# Tuning a minibinder against a bacterial nucleotidyltransferase

Target, a bacterial nucleotidyltransferase: MAEKALATLKELAFLEDPSPVERDAAIQRFEYTFEAFWKALQAYLREKEGLEGASPKGVIRLAREVGLLRDEEARLALGMVDDRSLTVHTYNEPLARAIFRRLPDYARLMEQVLGRLRR

Starting binder: SEEEEERRDLEDLADSFLDLLDDLEGGVGDEEFERMIDEEPPEERELWDLVREKYRRRKREREQ

This is the structural model for those sequences.
Amino acid sequence: MAEKALATLKELAFLEDPSPVERDAAIQRFEYTFEAFWKALQAYLREKEGLEGASPKGVIRLAREVGLLRDEEARLALGMVDDRSLTVHTYNEPLARAIFRRLPDYARLMEQVLGRLRR
Amino acid sequence: SEEEEERRDLEDLADSFLDLLDDLEGGVGDEEFERMIDEEPPEERELWDLVREKYRRRKREREQ
């Protein structure tokens, strides 16, 4: 689930000069990818660590505590949660452009972390 | 506490919004900023009041 969503996001996230349609699609793909990502992390913590995180930030904080995320990665992931929360406001074009510019870093982060879950 | 964590998360969200705006080359001007915030729904008033407060503080610090 999460890997397929991530692949669709990566098709658009690395465009240098996206059209408004491509940018909006990338943000929507980010929304779905992030939702799948944090749920995968939640399931991993439950199954492998016996821990229950009830929210995206809670799950990320637990992942840091058990050593799945480094401090830098957790900080970036918490910022990603905030950007996900702000996507409801991307009818605001400046905000949409700013979020799009961060999507390559978010896609790389999610890809790295998902790879760790498979081990 | 839960109340302290929620306040910190709200502060972080407000900072994240402003950091996004700062990441735009050239940023946004005061008039555009106010227009963006004025169009937000009243349900999120606490967030947007905090964003305005932080925006003005950042501006003052840059203008010293």

All structures and binding effects here come from prediction, not from experiment.

## Candidate 1

Problem: The template, meaning the best binder so far, is initially the starting sequence. What does D19P/D23S/M36L do to it?

Solution: Computed binding goes down sharply, and no reliable pose emerges. In the template, Asp23 forms a salt bridge with target Arg102, and Met36 rests against target Asn92. Proline may also disrupt helix 1, but the three effects cannot be separated.

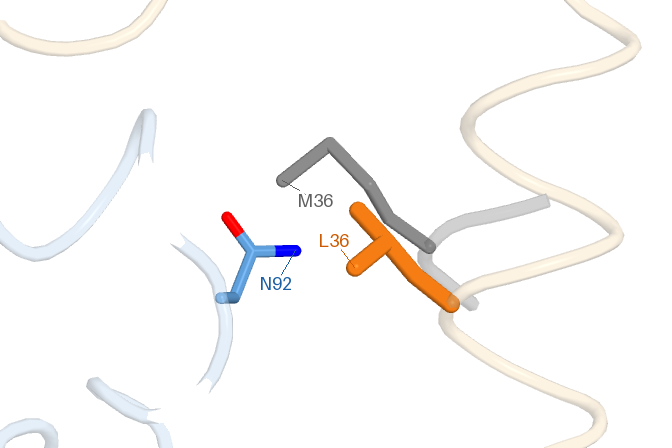
M36L overlaid on the template's pose near Asn92, with the old side chain gray, the new orange and target residues blue. Each close-up shows one of several predicted models, with close polar atoms joined by dashes; a bond that most other predictions lack is treated as absent in the text.

## Candidate 2

Problem: What follows from L20A, in helix 1?

Solution: The modelled interaction gets weaker, and the pose becomes uncertain. Binder Leu20 nestles among target Asp83, Leu95, Ala98, Ile99 and Arg102. Alanine is probably too small to fill this partly hydrophobic patch.

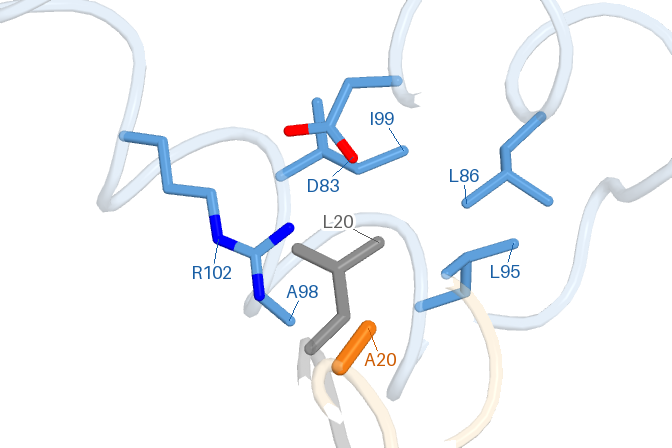
L20A beside target Leu95, Ala98 and Ile99.

## Candidate 3

Problem: How does D19E/L20H/M36T fare?

Solution: Computed binding goes far down, with no dependable placement. Binder Asp19 only grazes target Arg102, whereas Leu20 and Met36 both provide packing. Making those two more polar is a plausible cause.

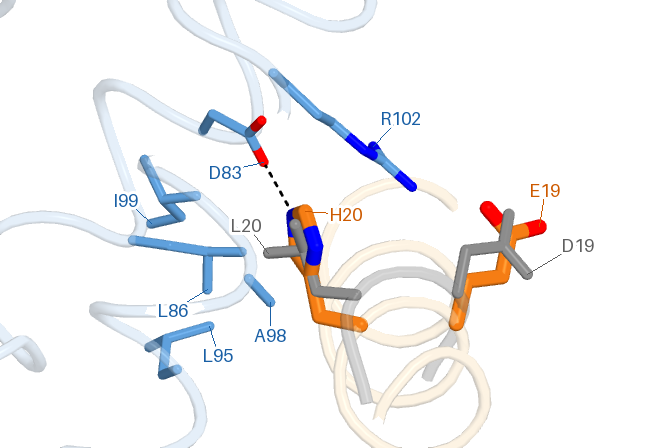
L20H and D19E near target Leu95, Ile99 and Arg102.

## Candidate 4

Problem: Does D23E, in helix 1, make a difference?

Solution: Computed binding holds about level, so the template stays. Like aspartate, binder Glu23 keeps a backbone hydrogen bond to target Arg101 and a salt bridge with Arg102. Either acid seems to reach.

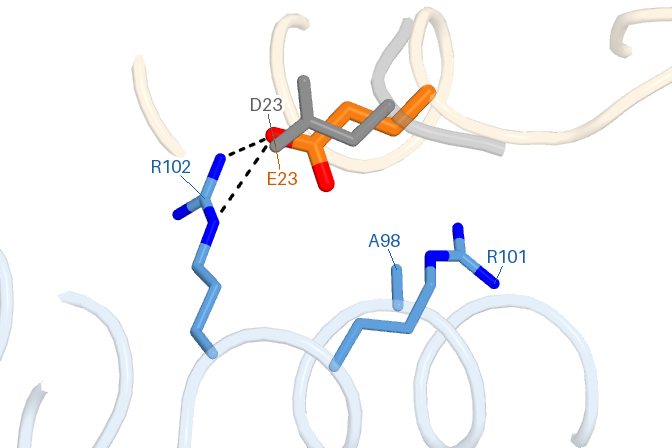
D23E beside target Arg101 and Arg102.

## Candidate 5

Problem: What about E32Y, in helix 2?

Solution: The modelled interaction is essentially unchanged, and the mutation is not kept. Binder Glu32 hardly reaches target Pro94; tyrosine lies against it and hydrogen-bonds to Asn92. Why these additions bring no gain is unclear.

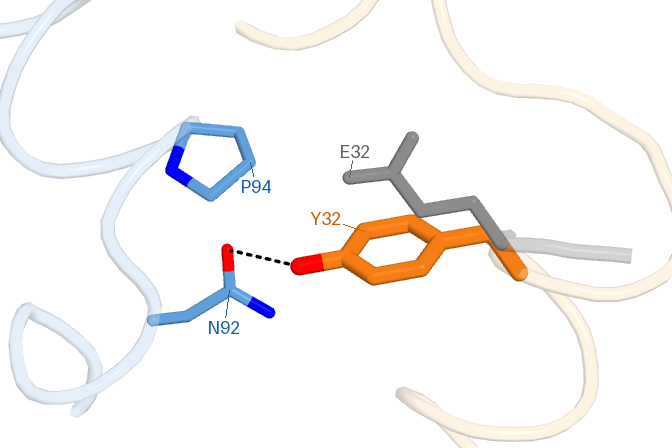
E32Y with target Asn92 and Pro94.

## Candidate 6

Problem: What is the effect of L13N, in helix 1?

Solution: The modelled interaction gets much weaker, leaving the pose unresolved. Binder Leu13 sits against target Asp82 and Leu86. Shorter, polar asparagine likely makes a poor partner for Leu86.

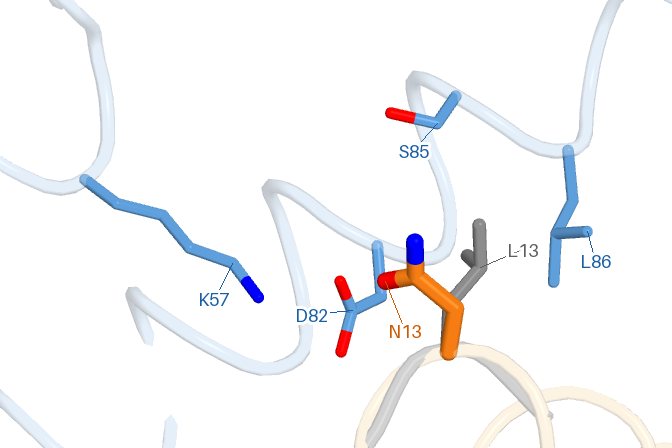
L13N overlaid on the template's pose near target Asp82 and Leu86.

## Candidate 7

Problem: How does D9Q/L20Y/E40K compare with the template?

Solution: Computed binding goes down steeply, without a trustworthy pose. Glutamine lacks the charge that pairs binder Asp9 with target Lys57 and Arg61. Tyrosine may crowd Leu20's site, and lysine reverses the charge of Glu40, which hydrogen-bonds to target His89 and Tyr91. Any of these could contribute.

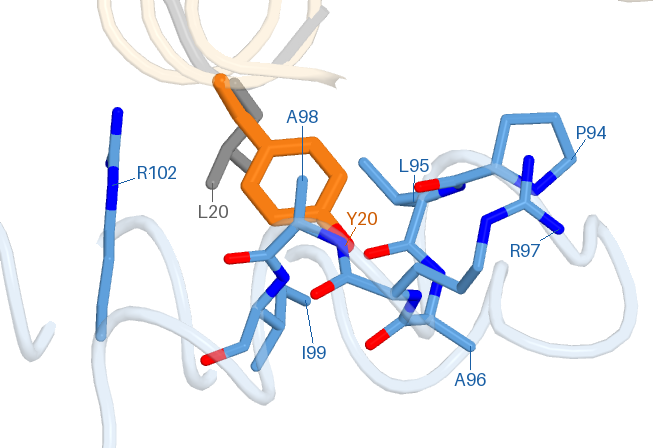
L20Y overlaid on the template's pose near target Leu95, Ala98 and Ile99.

## Candidate 8

Problem: What happens with E5F, early in helix 1?

Solution: Computed binding goes down. Binder Glu5 trades its salt bridge with target Arg61 for ring packing, and binder Asp12 ends up near the like-charged target Asp82. Charge pairing appears to serve better here than an aromatic contact.

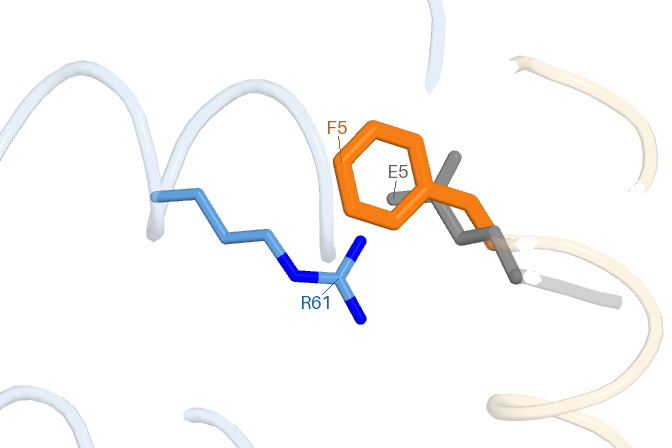
E5F beside target Arg61.

## Candidate 9

Problem: Where does R8Y/L20H/L24Q lead?

Solution: The modelled interaction gets weaker, and placement is doubtful. Binder Arg8 has no lasting target contact, while Leu24 covers target Pro94 and Ala98. Histidine at position 20 is again a suspect, though not tested alone.

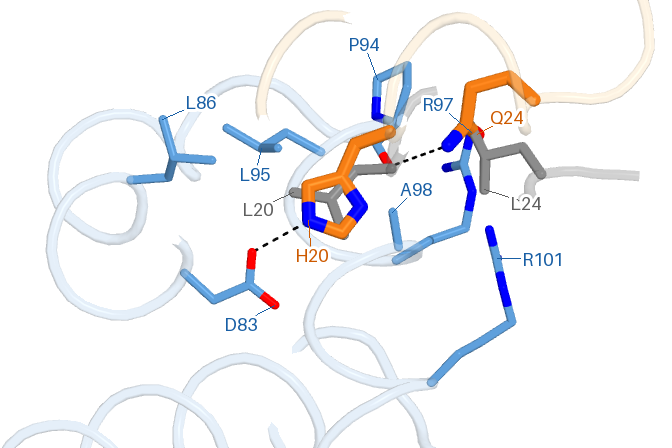
L20H and L24Q near target Pro94, Leu95 and Ala98.

## Candidate 10

Problem: What does E40M do in the loop after helix 2?

Solution: Computed binding goes up substantially, making this the new template. Binder Met40 gives up glutamate's hydrogen bonds to target His89 and Tyr91 but still lies against His89, now joined by binder Pro41. A flexible, nonpolar chain may cover that ring without the cost of stripping water from a charge.

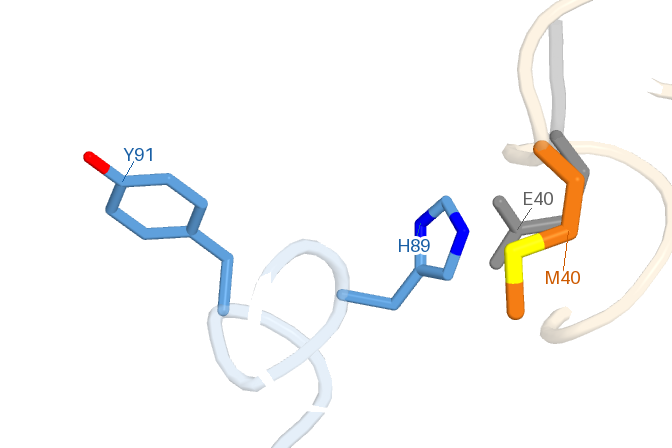
E40M with target His89 and Tyr91.

## Candidate 11

Problem: How does this template respond to D12N/L20A/M36L?

Solution: The modelled interaction gets far weaker, with no credible pose. Binder Asp12 only brushes target Lys57 and Asp82, and Met36 contacts Asn92. L20A already costs computed binding alone, so it probably contributes.

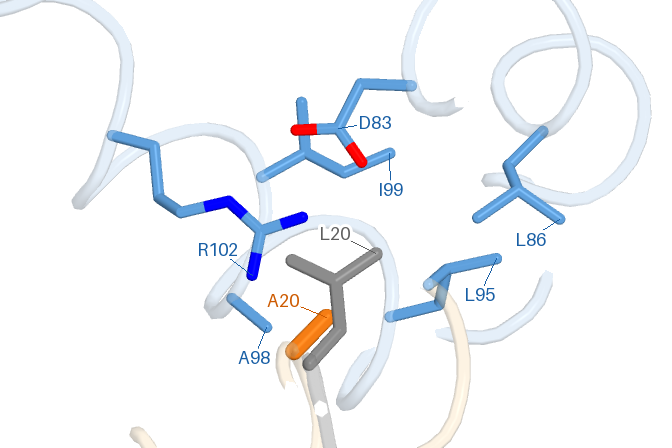
L20A near target Leu95, Ala98 and Ile99.

## Candidate 12

Problem: What results from D9E/D12E/E44S?

Solution: Computed binding goes down heavily, and the binder cannot be placed reliably. Lengthening binder Asp9 may upset its salt bridges with target Lys57 and Arg61. In the loop, serine may fall short of Glu44's hydrogen-bond partner, target His89.

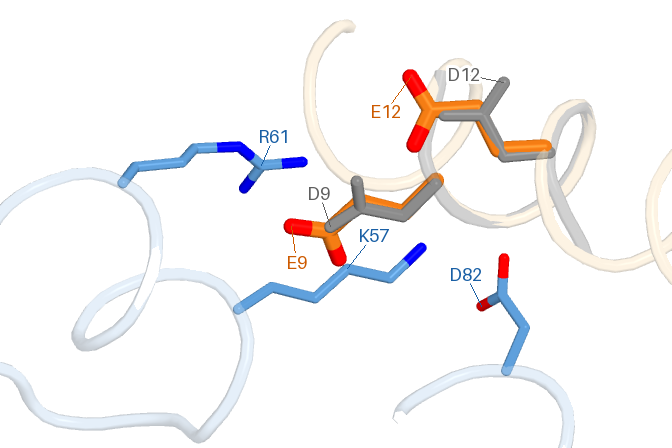
D9E and D12E overlaid on the template's pose near target Lys57, Arg61 and Asp82.

## Candidate 13

Problem: What does M40T/P41V/E44A do?

Solution: A much weaker modelled interaction results, with an uncertain pose. All three original loop residues engage target His89, Met40 and Pro41 by packing and Glu44 by hydrogen bonding. Replacing them together likely dismantles that grip.

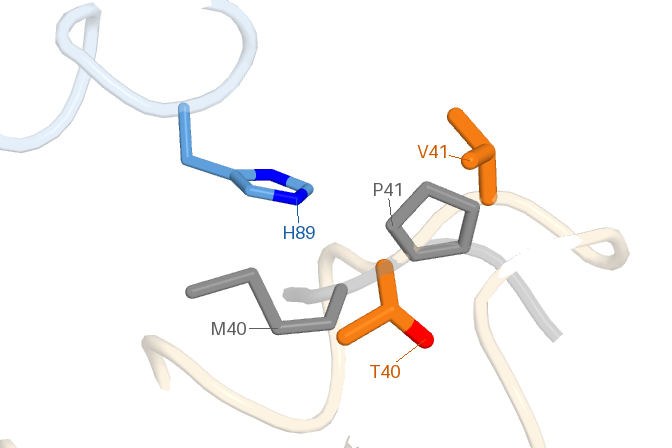
M40T and P41V beside target His89.

## Candidate 14

Problem: How does S16T/E25P/E39S turn out?

Solution: The modelled interaction gets stronger, and this becomes the template. In helix 1, Thr16 retains serine's hydrogen bond and packing with target Asp82. Binder Pro25 and Ser39 replace glutamates that scarcely reach the target: the proline leans on Arg101, while the serine hydrogen-bonds to Asn92 and, through backbone, Tyr91. Binder Asp23 loses its backbone bond to Arg101. No single mutation can be credited.

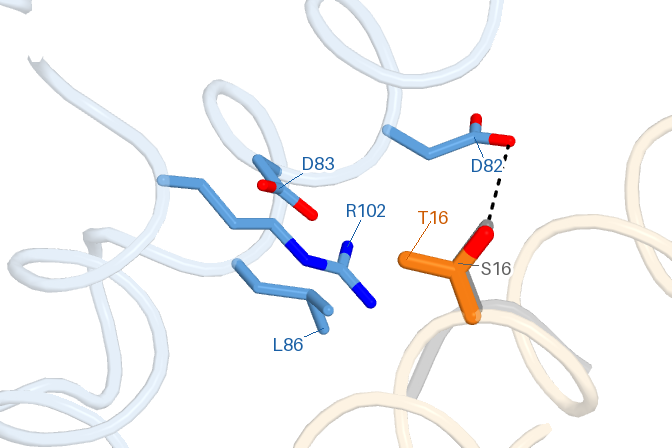
S16T near target Asp82 and Leu86.

## Candidate 15

Problem: What is the outcome of E5K/T16Y/D23N?

Solution: Computed binding goes down sharply. Binder Tyr16 reaches beyond Asp82 to target Gly79, Asp83 and Leu86, adding packing and hydrogen bonds. However, the salt bridges from binder positions 5, 9 and 23 all vanish, and Leu20 leaves Asp83. Those losses seem to outweigh the additions.

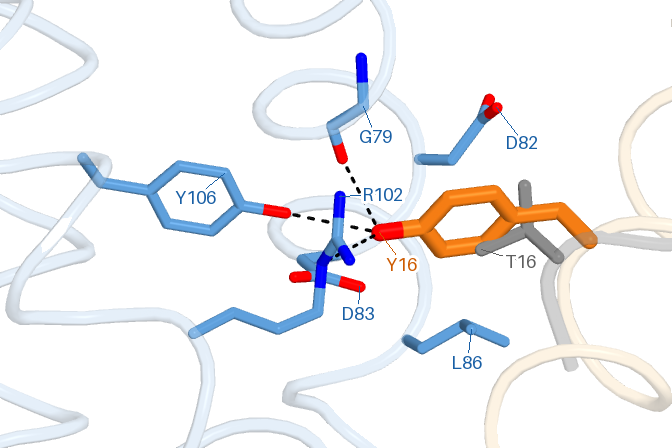
T16Y among target Gly79, Asp82, Asp83 and Leu86.

## Candidate 16

Problem: What comes of D12G/P25N/M40G?

Solution: The modelled interaction gets considerably weaker, and no pose is convincing. The binder gives up Met40, which covers target His89, and Pro25, which meets Arg101. Glycine at position 12 may also loosen helix 1.

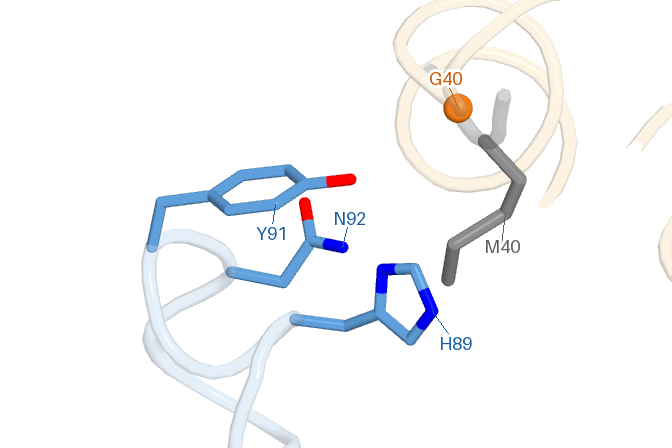
M40G near target His89, Tyr91 and Asn92.

## Candidate 17

Problem: How does D23S/L24D/I37V perform?

Solution: Computed binding goes up, giving a new template. Binder Ser23 exchanges the salt bridge with target Arg102 for hydrogen bonds to Arg101. In the adjoining loop, Asp24 still touches target Pro94 and now pairs with Arg97 and Arg101, while Val37, like isoleucine, makes no steady contact.

Elsewhere, binder Glu5 gains packing on Arg61, but the Thr16–Asp82 and Ser39–Tyr91 hydrogen bonds and the Pro25–Arg101 contact disappear. Placing an acid beside two arginines plausibly helps, though it is not tested separately.

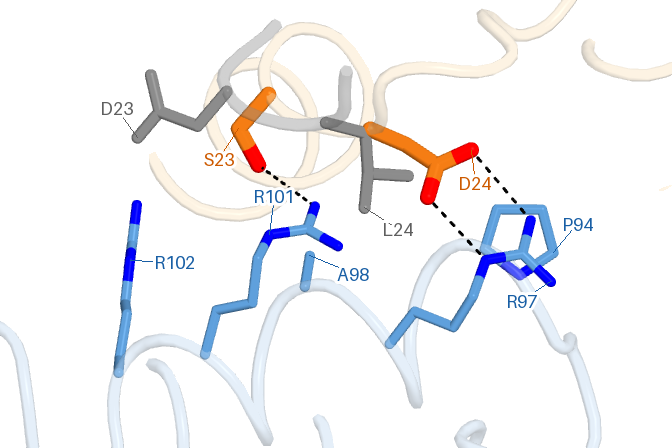
L24D and D23S with target Pro94, Arg97 and Arg101.

## Candidate 18

Problem: What does D12K do in helix 1?

Solution: The modelled interaction gets weaker. Binder Lys12 turns a marginal contact into a salt bridge with target Asp82, and Leu13 gains contact with Ser85, while Glu5 stops packing against Arg61. These shifts do not clearly explain the decline.

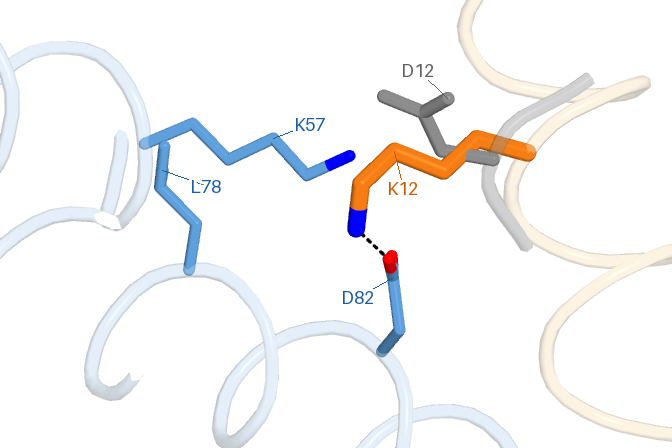
D12K near target Lys57 and Asp82.

## Candidate 19

Problem: What happens with T16E/S23M/M40R?

Solution: Computed binding goes far down, and the pose is unreliable. Binder Glu16 would put negative charge beside target Asp82, Met23 lacks serine's hydroxyl for bonding to Arg101, and Arg40 brings charge back to the His89 contact. Their individual shares are unknown.

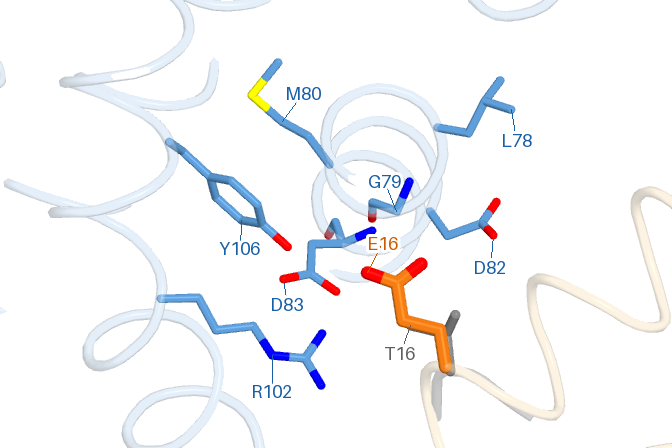
T16E overlaid on the template's pose near target Asp82 and Asp83.

## What the target wants

The best design is candidate 17, which carries E40M, S16T/E25P/E39S and D23S/L24D/I37V. Its modelled interaction is much stronger than the starting binder's, and its interface is confidently predicted.

Final binder: SEEEEERRDLEDLADTFLDLLDSDPGGVGDEEFERMVDSMPPEERELWDLVREKYRRRKREREQ

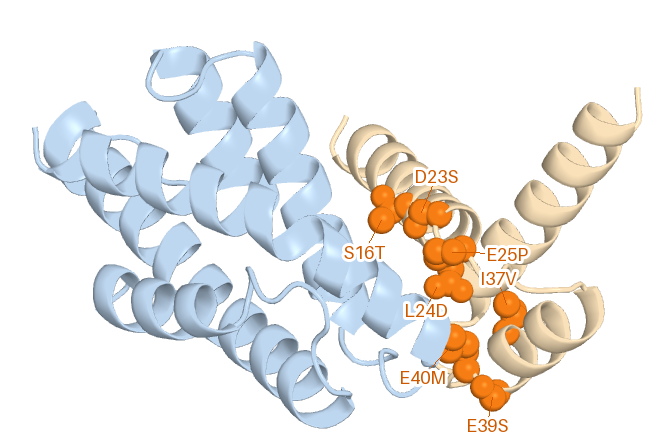
The final complex, with the target pale blue, the binder pale orange and side chains that differ from the start as orange spheres.

The predictions favor a hydrophobic face on helix 1, with Leu13, Phe17 and Leu20 covering target Leu86, Leu95, Ala98 and Ile99, and a compact Thr16 beside Asp82. At either end, they favor acids facing the target's basic residues: Glu5 and Asp9 at the Lys57–Arg61 patch, and Asp24 at Arg97 and Arg101, supported by hydrogen bonds from Ser23.

At target His89, they favor nonpolar Met40, the clearest single gain, accompanied by Pro41, Glu44 and Trp48. Binder Val28 and Met36 complete the interface at target Pro94 and Asn92.

They argue against shrinking Leu20, making Leu13 polar, removing the acid at position 5 or putting lysine at position 12. Polar or aromatic replacements at position 20 and large residues at position 16 also look unfavorable, though only in combination with other mutations. An added contact does not by itself mean better computed binding.